Q: What is the starting design, and how does it sit on its target?

A: The target is a lysozyme inhibitor LprI-like N-terminal domain-containing protein, possibly just one domain of it: MPSICADAPNQAEGTLCAKRKLEAAEAGMARARDALQAKLDPVGRRNLDLAQQAWRRFRDLECHLETGYDADNLDRNGTIMPMLLGECATALTERRARDLTDQMACPGGDLSCER

The starting design is a 63-residue minibinder: QPIFSVDRRSLRRSPNYRPALALFRKMLAEASGDDDDDDGGGLSPDDILDLIFFMAWLMQQNA

The predicted pose of the binder on its target:
Amino acid sequence: MPSICADAPNQAEGTLCAKRKLEAAEAGMARARDALQAKLDPVGRRNLDLAQQAWRRFRDLECHLETGYDADNLDRNGTIMPMLLGECATALTERRARDLTDQMACPGGDLSCER
Amino acid sequence: QPIFSVDRRSLRRSPNYRPALALFRKMLAEASGDDDDDDGGGLSPDDILDLIFFMAWLMQQNA
């Protein structure tokens, strides 16, 4: 796991490091989503799709809040902002992947499930 | 958001391509004004495109 983005020789390399970590986190979440979807009935799959759409909007807006990203004045964001957004998104995406994985133990509609 | 895998033509049509390119140039200028272009970021051409795609993608996520 590349945990050296802060140790990169410059901001461009650090930002690419953050992009790669986010891509890995997105791939992990996609695998968790697919596995959960396979266990769900049609109602559950629709609910999962809607929940993921809302969650992605939440993730992006939460990261704007946490970093101070200014969508209306892009020039104000400073050159470190892409790395900060990537790191924030990575953390939230890794959390979501774990949440989806945990839900697989008790998928919706399984009345025999014990948590 | 399919932005991570868009080809070069799709990137150039994005409204955020020019802001992302401007940010990349600012990033290079802040790193060092007098270094050789070879040392200017240590990035391959493919890495530069990846960076610009990523920045344009981040700018697009307000929907």
């Amino acid at each position: 796991m590349p945990s050296i983005c802060a140790d990169a020789p410059n901001q461009a390399e650090g930002t690419l490091c953050a992009k790669r970590k986010l891509e890995a986190a997105e791939a992990g979440m996609a695998r968790a989503r697919d596995a959960l979807q396979a266990k769900l009935d049609p109602v559950g799959r629709r609910n999962l799709d809607l929940a993921q759409q809302a969650w992605r909007r939440f993730r992006d807006l939460e990261c704007h809040l946490e970093t101070g990203y200014d969508a209306d004045n892009l020039d104000r964001n400073g050159t470190i902002m892409p790395m900060l957004l990537g790191e924030c998104a990575t953390a939230l995406t890794e959390r979501r992947a774990r949440d989806l994985t945990d839900q697989m133990a008790c998928p919706g509609g399984d009345l025999s499930c014990e948590r | 958001q399919p932005i991570f895998s868009v080809d070069r033509r799709s990137l150039r049509r994005s409204p955020n391509y020019r802001p992302a390119l401007a940010l990349f140039r600012k990033m290079l200028a802040e790193a060092s004004g007098d270094d050789d272009d070879d040392d200017g970021g240590g990035l391959s051409p493919d890495d530069i495109l990846d960076l610009i795609f990523f920045m344009a993608w981040l700018m697009q996520q307000n929907a």

All structures and binding outcomes here are computed rather than measured. The binder's third helix lies along target Thr15, Leu16, Lys19 and Leu22 and reaches Pro82 and Leu85. Its second helix covers the target loop around Thr79, and binder Asp47 forms a salt bridge with target Arg20.

Q: Is the candidate with methionine 27 to phenylalanine and leucine 58 to isoleucine a poorer binder than the starting design?

A: Yes, it is predicted to be far poorer. Binder Met27 fits against target Gln11, Ala12 and Thr79, and binder Leu58 against target Pro82 and Leu85. After the substitutions, no reliable pose emerges. A rigid ring or a branch near the backbone may fit badly, but either change could be responsible.

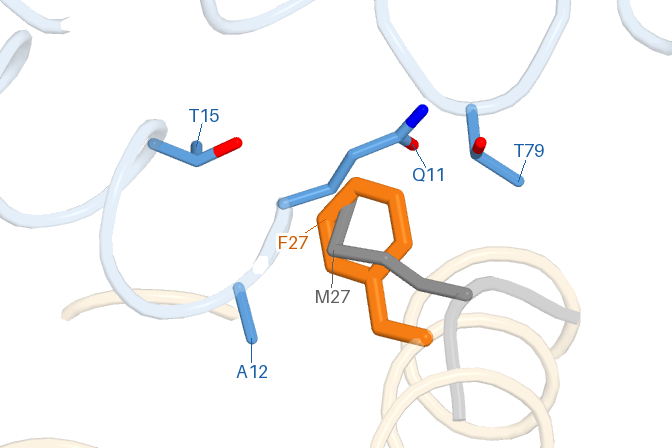
Methionine 27 to phenylalanine near target Gln11, Ala12 and Thr79, with the old side chain gray, the new one orange and target residues blue. Here and below, any dashes link polar atoms that lie close in one sampled model; the text goes by what most predictions agree on, which may be fewer bonds.

Q: Would aspartate 47 to tryptophan be a step backward?

A: Yes, predicted binding worsens sharply. Binder Asp47 rests on target Leu16 and pairs with Arg20, whereas the tryptophan variant cannot be placed with confidence. Losing the charge and adding a bulky ring could both contribute.

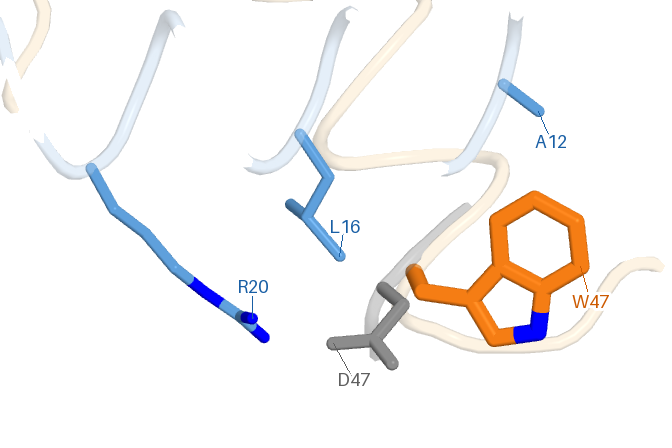
Aspartate 47 to tryptophan beside target Leu16 and Arg20.

Q: Are leucine 23 to methionine and aspartate 50 to glutamate bad news for binding?

A: No, good news: predicted binding rises, and this becomes the running best. Binder Met23 keeps leucine's contacts with target Thr79 and Pro82 and adds Asn77 and Gly78. Where Asp50 only lay against target Lys19, Glu50 also meets Leu16 and forms salt bridges with Lys19 and Arg20, though it nears the like-charged Glu23. Extra reach plausibly helps at both sites, but their shares cannot be separated.

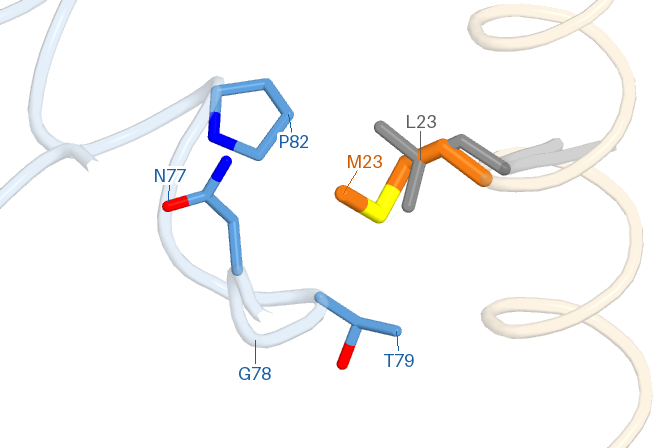
Leucine 23 to methionine with target Asn77, Gly78, Thr79 and Pro82.

Q: How do arginine 8 to aspartate and lysine 26 to tyrosine affect affinity?

A: Predicted affinity decreases. Binder position 8 has no stable target contact either way. Binder Lys26 hydrogen-bonds to the backbone of target Asn77 and leans on Thr79, while tyrosine only grazes Thr79. Binder Phe4, Pro19 and Met23 each lose a contact too. The ring may suit this loop poorly, although the charge reversal at 8 could also matter.

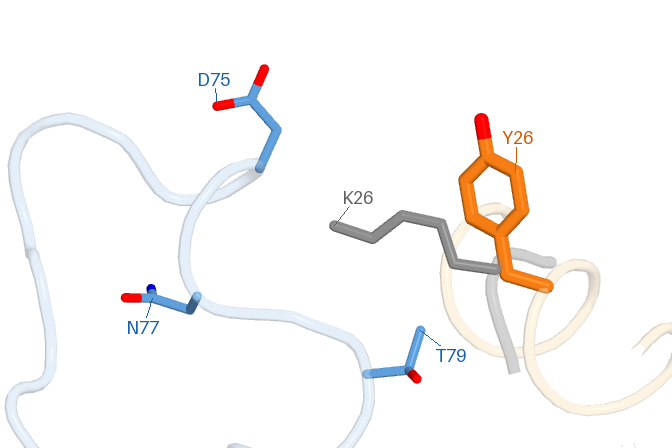
Lysine 26 to tyrosine near target Asn77 and Thr79.

Q: Is arginine 8 to lysine an upgrade?

A: No, more of a sidegrade in the predictions, so it is not kept. Both side chains are positive, and neither engages the target consistently from the binder's first helix.

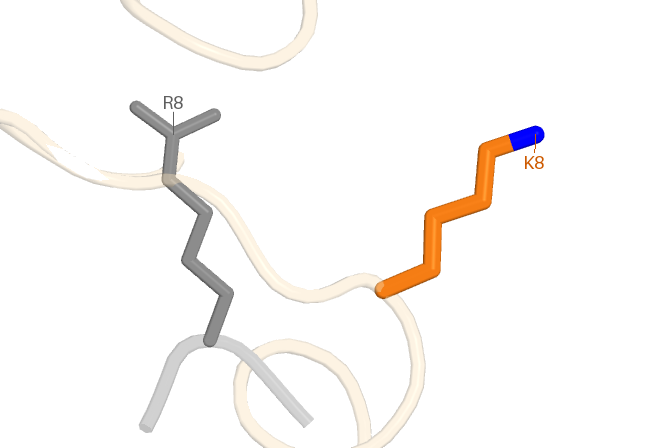
Arginine 8 to lysine, with the old binder laid onto the new pose and no target residue close enough to draw.

Q: True or false: the candidate with leucine 51 to valine, methionine 59 to phenylalanine and asparagine 62 to glycine binds about as well as the running best?

A: False; it is predicted to bind better, and all three carry forward. Binder position 51 shifts from target Ala12 and Thr15 to Thr15 and Leu16. Binder Phe59 keeps methionine's contact with target Leu74 and adds Tyr69, while Gly62 gives up a hydrogen bond to target His64. Binder Ile3 and Phe4 also gain contacts with target Glu26, though Phe4 and Gln61 each lose one elsewhere. Better hydrophobic fit may explain the gain, but no single substitution can claim it.

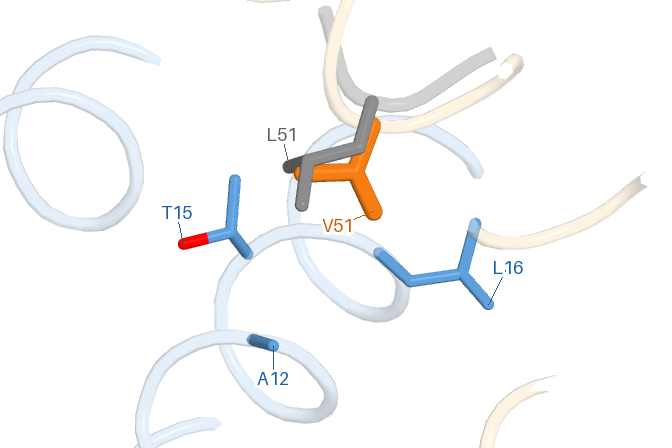
Leucine 51 to valine against target Ala12, Thr15 and Leu16.

Q: Do leucine 43 to serine and aspartate 47 to proline make a poorer binder than the running best?

A: Yes, a much poorer one, by prediction. Binder Leu43 covers target Ala12 and Glu13, where serine holds nothing steadily. Pro47 loses the salt bridge to target Arg20 and scarcely reaches Leu16. Neighbouring hydrophobic and charged contacts thus vanish together, and proline may also disturb the binder's third helix.

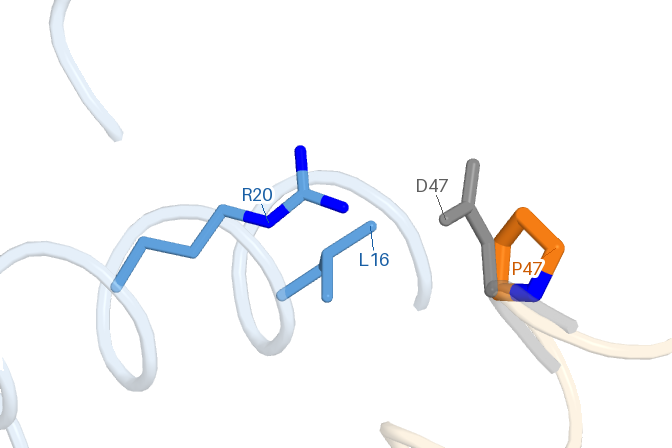
Aspartate 47 to proline near target Leu16 and Arg20.

Q: Would glutamine 1 to asparagine with proline 19 to alanine be a step backward?

A: No, predicted binding stands still, and the running best stays. Binder residue 1 only brushes the target in either form, and Ala19 meets target Leu74 as proline does. Binder Ile3 and Phe4 lose some contacts while Phe4 and Phe54 gain others, perhaps evening things out.

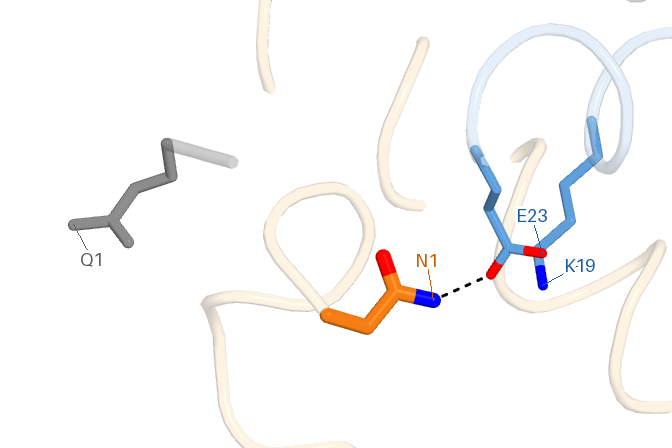
Glutamine 1 to asparagine near target Lys19 and Glu23, with the old binder laid onto the new pose.

Q: Are lysine 26 to glutamine and glutamine 60 to glutamate bad news?

A: No, modelled binding improves, making this the running best. Binder Gln26 sits on target Thr79 as lysine does, position 60 has no lasting target contact in either form, and binder Gly41 loses a backbone hydrogen bond to target Asn10. These contacts do not explain the gain.

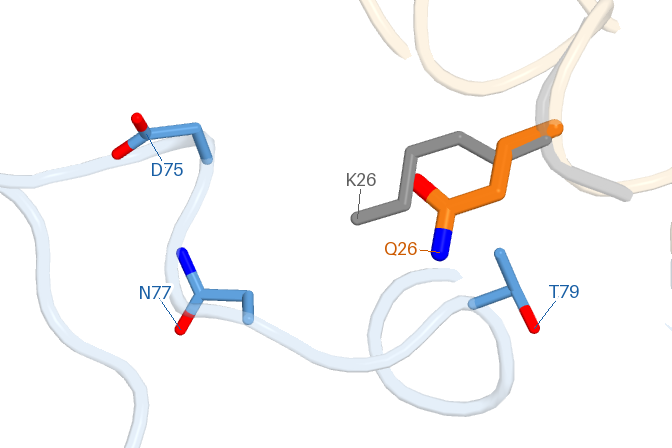
Lysine 26 to glutamine near target Asn77 and Thr79.

Q: Evaluate the combined effect of glutamate 30 to asparagine, glutamate 50 to glutamine and glutamine 61 to histidine.

A: Predicted affinity falls steeply. The shorter binder Asn30 loses glutamate's hydrogen bond to target Thr79. Neutral Gln50 hydrogen-bonds to target Lys19 but forfeits both salt bridges and the Leu16 contact. His61 loses the backbone hydrogen bond that Gln61 makes to target Arg57. Several polar links weaken at once, so the blame cannot be assigned to one.

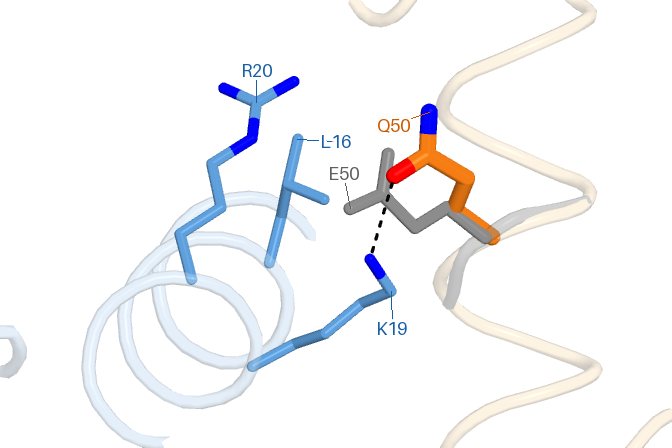
Glutamate 50 to glutamine beside target Leu16, Lys19 and Arg20.

Q: Is proline 2 to tryptophan an upgrade?

A: No, a predicted downgrade. Binder Pro2 rests against target Arg56, but tryptophan finds no regular partner. Binder Ile3 loses its hold on target Glu23 and Glu26, and Phe4 gaining Lys19 and Glu23 apparently does not compensate. Proline may help position this end of the chain.

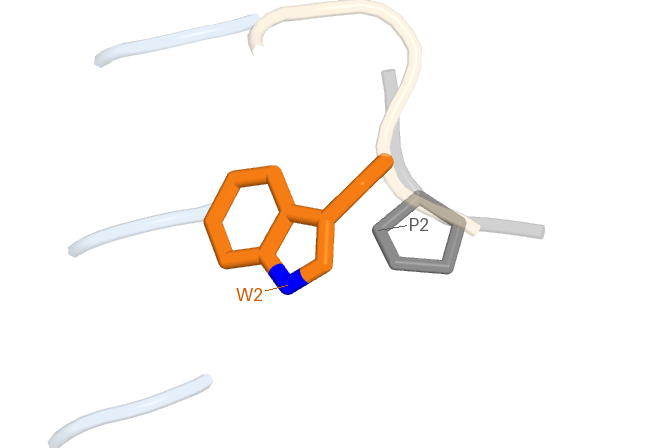
Proline 2 to tryptophan, with the old binder laid onto the new pose and no target residue near enough to show.

Q: True or false: glutamine 1 to lysine, phenylalanine 24 to tyrosine and leucine 43 to valine leave binding about equal?

A: False; this candidate is predicted to bind worse. Binder positions 1 and 24 just skim the target before and after. Val43 keeps target Glu13 but loses leucine's contact with Ala12. Its shorter reach is a plausible cause, though not an isolated one.

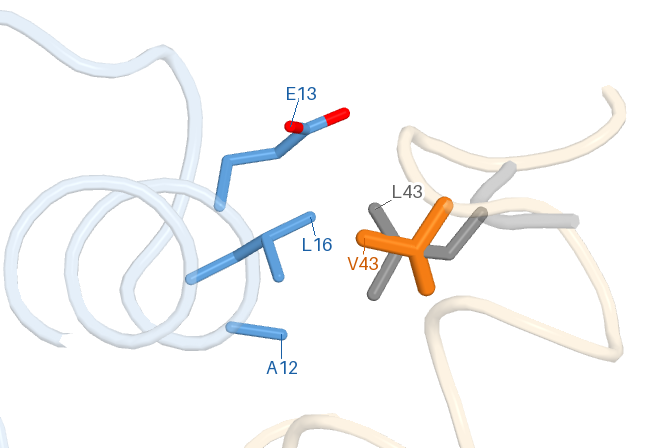
Leucine 43 to valine near target Ala12, Glu13 and Leu16.

Q: Is the glutamate 50 to lysine variant a poorer binder than the running best?

A: Yes, it is predicted to be poorer. Binder Lys50 still lies against target Leu16 and Lys19, but both salt bridges disappear and its positive charge sits near Arg20. With that packing preserved, charge is the likely cause.

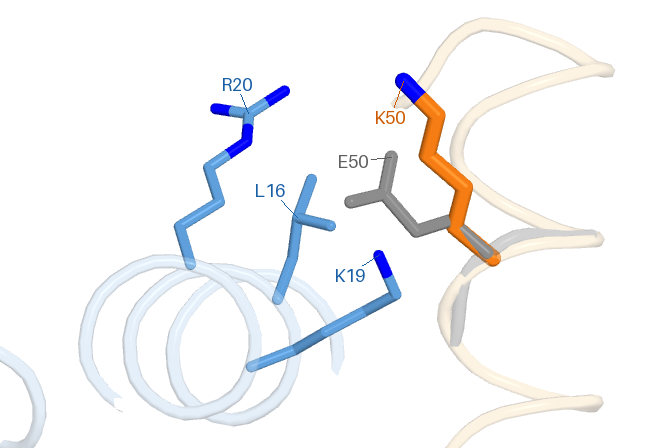
Glutamate 50 to lysine beside target Leu16, Lys19 and Arg20.

Q: Would leucine 43 to tyrosine be a step backward?

A: Yes, a large one in the predictions. Binder Tyr43 retains target Ala12 and Glu13 and even adds a hydrogen bond to Asn10, while binder Ile3 slips off target Glu26. The contacts hardly account for such a drop; the larger ring may strain the binder's loop.

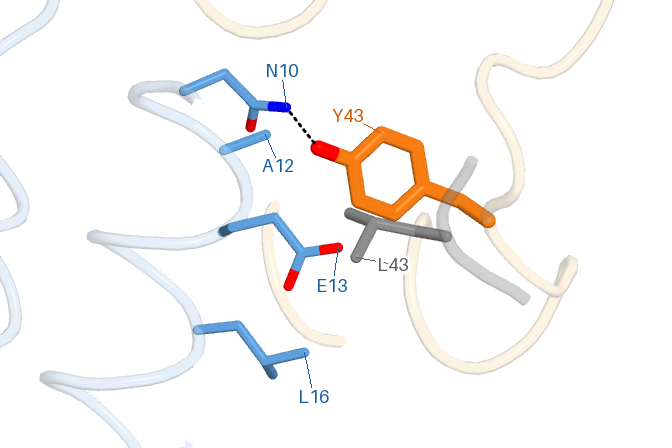
Leucine 43 to tyrosine with target Asn10, Ala12, Glu13 and Leu16.

Q: Is serine 5 to glycine bad news for binding?

A: No, predicted binding rises, and it joins the running best. Neither residue holds the target itself. However, neighbouring binder Phe4 gains target Lys19, Leu22 and Glu23, while Pro2 and Ile3 give up contacts. Glycine's flexibility may let the ring settle against the target helix.

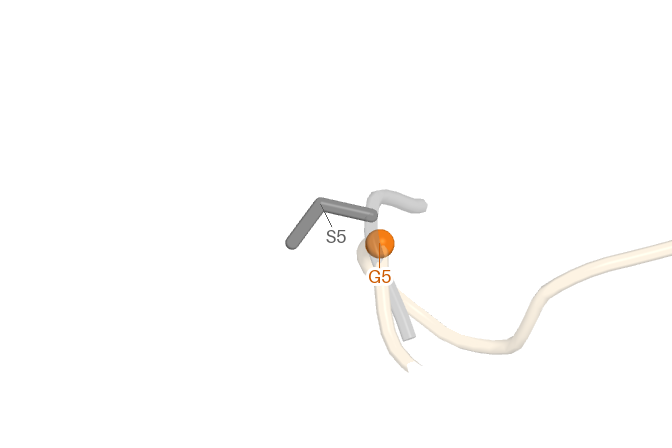
Serine 5 to glycine, with no target residue close enough to draw.

Q: What do serine 14 to threonine and aspartate 47 to glutamate do to affinity?

A: They have no discernible predicted effect and are not kept. Binder position 14 stays without a steady partner, and binder Ala31 picks up target Asn10. Glu47 preserves aspartate's Leu16 contact and Arg20 salt bridge on the target, suggesting that either acid serves here.

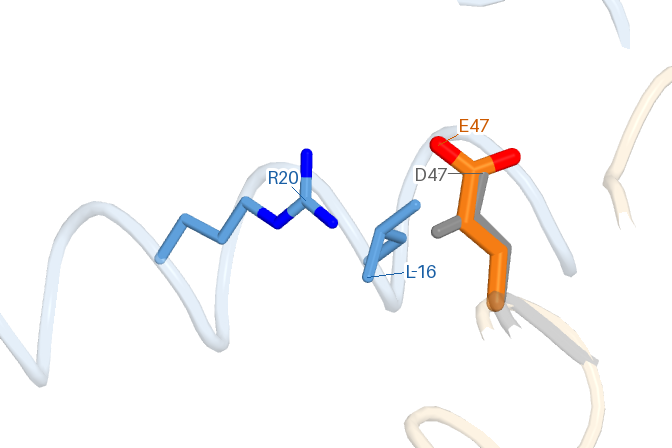
Aspartate 47 to glutamate beside target Leu16 and Arg20.

Q: Is phenylalanine 59 to methionine with glycine 62 to asparagine an upgrade?

A: No, a predicted sidegrade, leaving the running best in place. Binder Met59 loses the ring's contacts with target Tyr69 and Leu74, and binder Pro19, Phe24 and Met27 each shed one. Asn62 hydrogen-bonds to target His64 and meets Tyr69, where glycine makes only glancing contact. The changes may offset each other. Since both restore starting residues, this hints that Val51 matters to the earlier three-way gain, although the background has since changed.

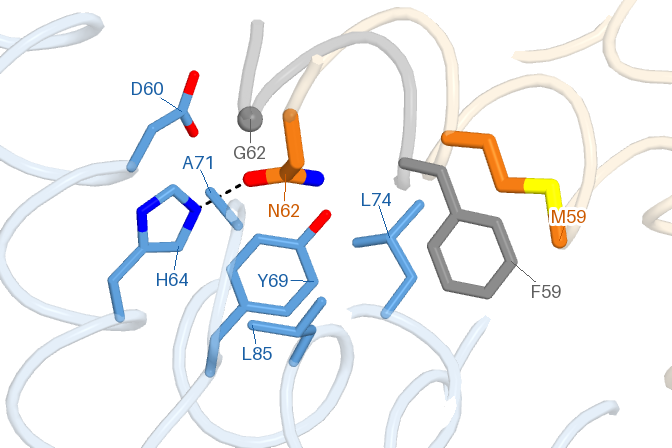
Glycine 62 to asparagine and phenylalanine 59 to methionine near target His64, Tyr69 and Leu74.

Q: Which design comes out best overall?

A: The candidate that introduced Gly5, which also carries Met23, Gln26, Glu50, Val51, Phe59, Glu60 and Gly62. It has a confidently modelled interface and is predicted to bind far better than the start: QPIFGVDRRSLRRSPNYRPALAMFRQMLAEASGDDDDDDGGGLSPDDILEVIFFMAWLFEQGA

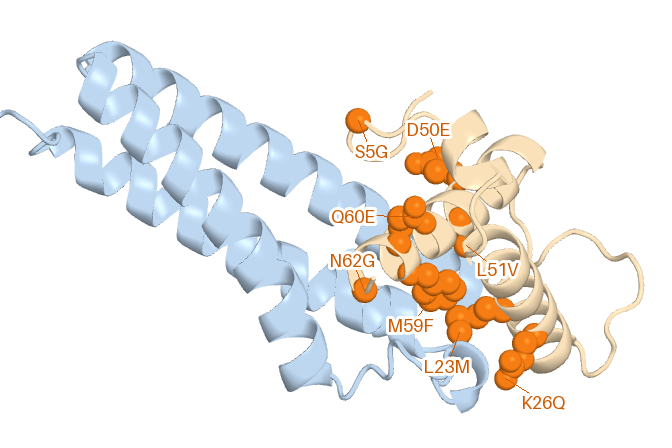
The whole final complex, with the target pale blue, the binder pale orange and side chains that differ from the start as orange spheres.

Q: What does this target want from a binder?

A: The predictions favor acids at binder positions 47 and 50, facing target Lys19 and Arg20: either acid at 47, and glutamate at 50. Beside them, the best design lays hydrophobic Val51, Phe54 and Trp57 along the target helix from Thr15 to Leu22, with Leu58 on target Pro82 and Leu85. Around target Thr79, it uses flexible methionines at 23 and 27, glutamine at 26 and a hydrogen-bonding glutamate at 30, though these were only varied alongside other changes. Leucine is favored at binder 43, over target Ala12 and Glu13, as is glycine at 5, which seems to free Phe4 to pack.

The predictions argue against removing or reversing the acidic charges, and against large rings at binder positions 2, 43 and 47. More tentatively, they also disfavor rings at 26 and 27 and shorter side chains at 43.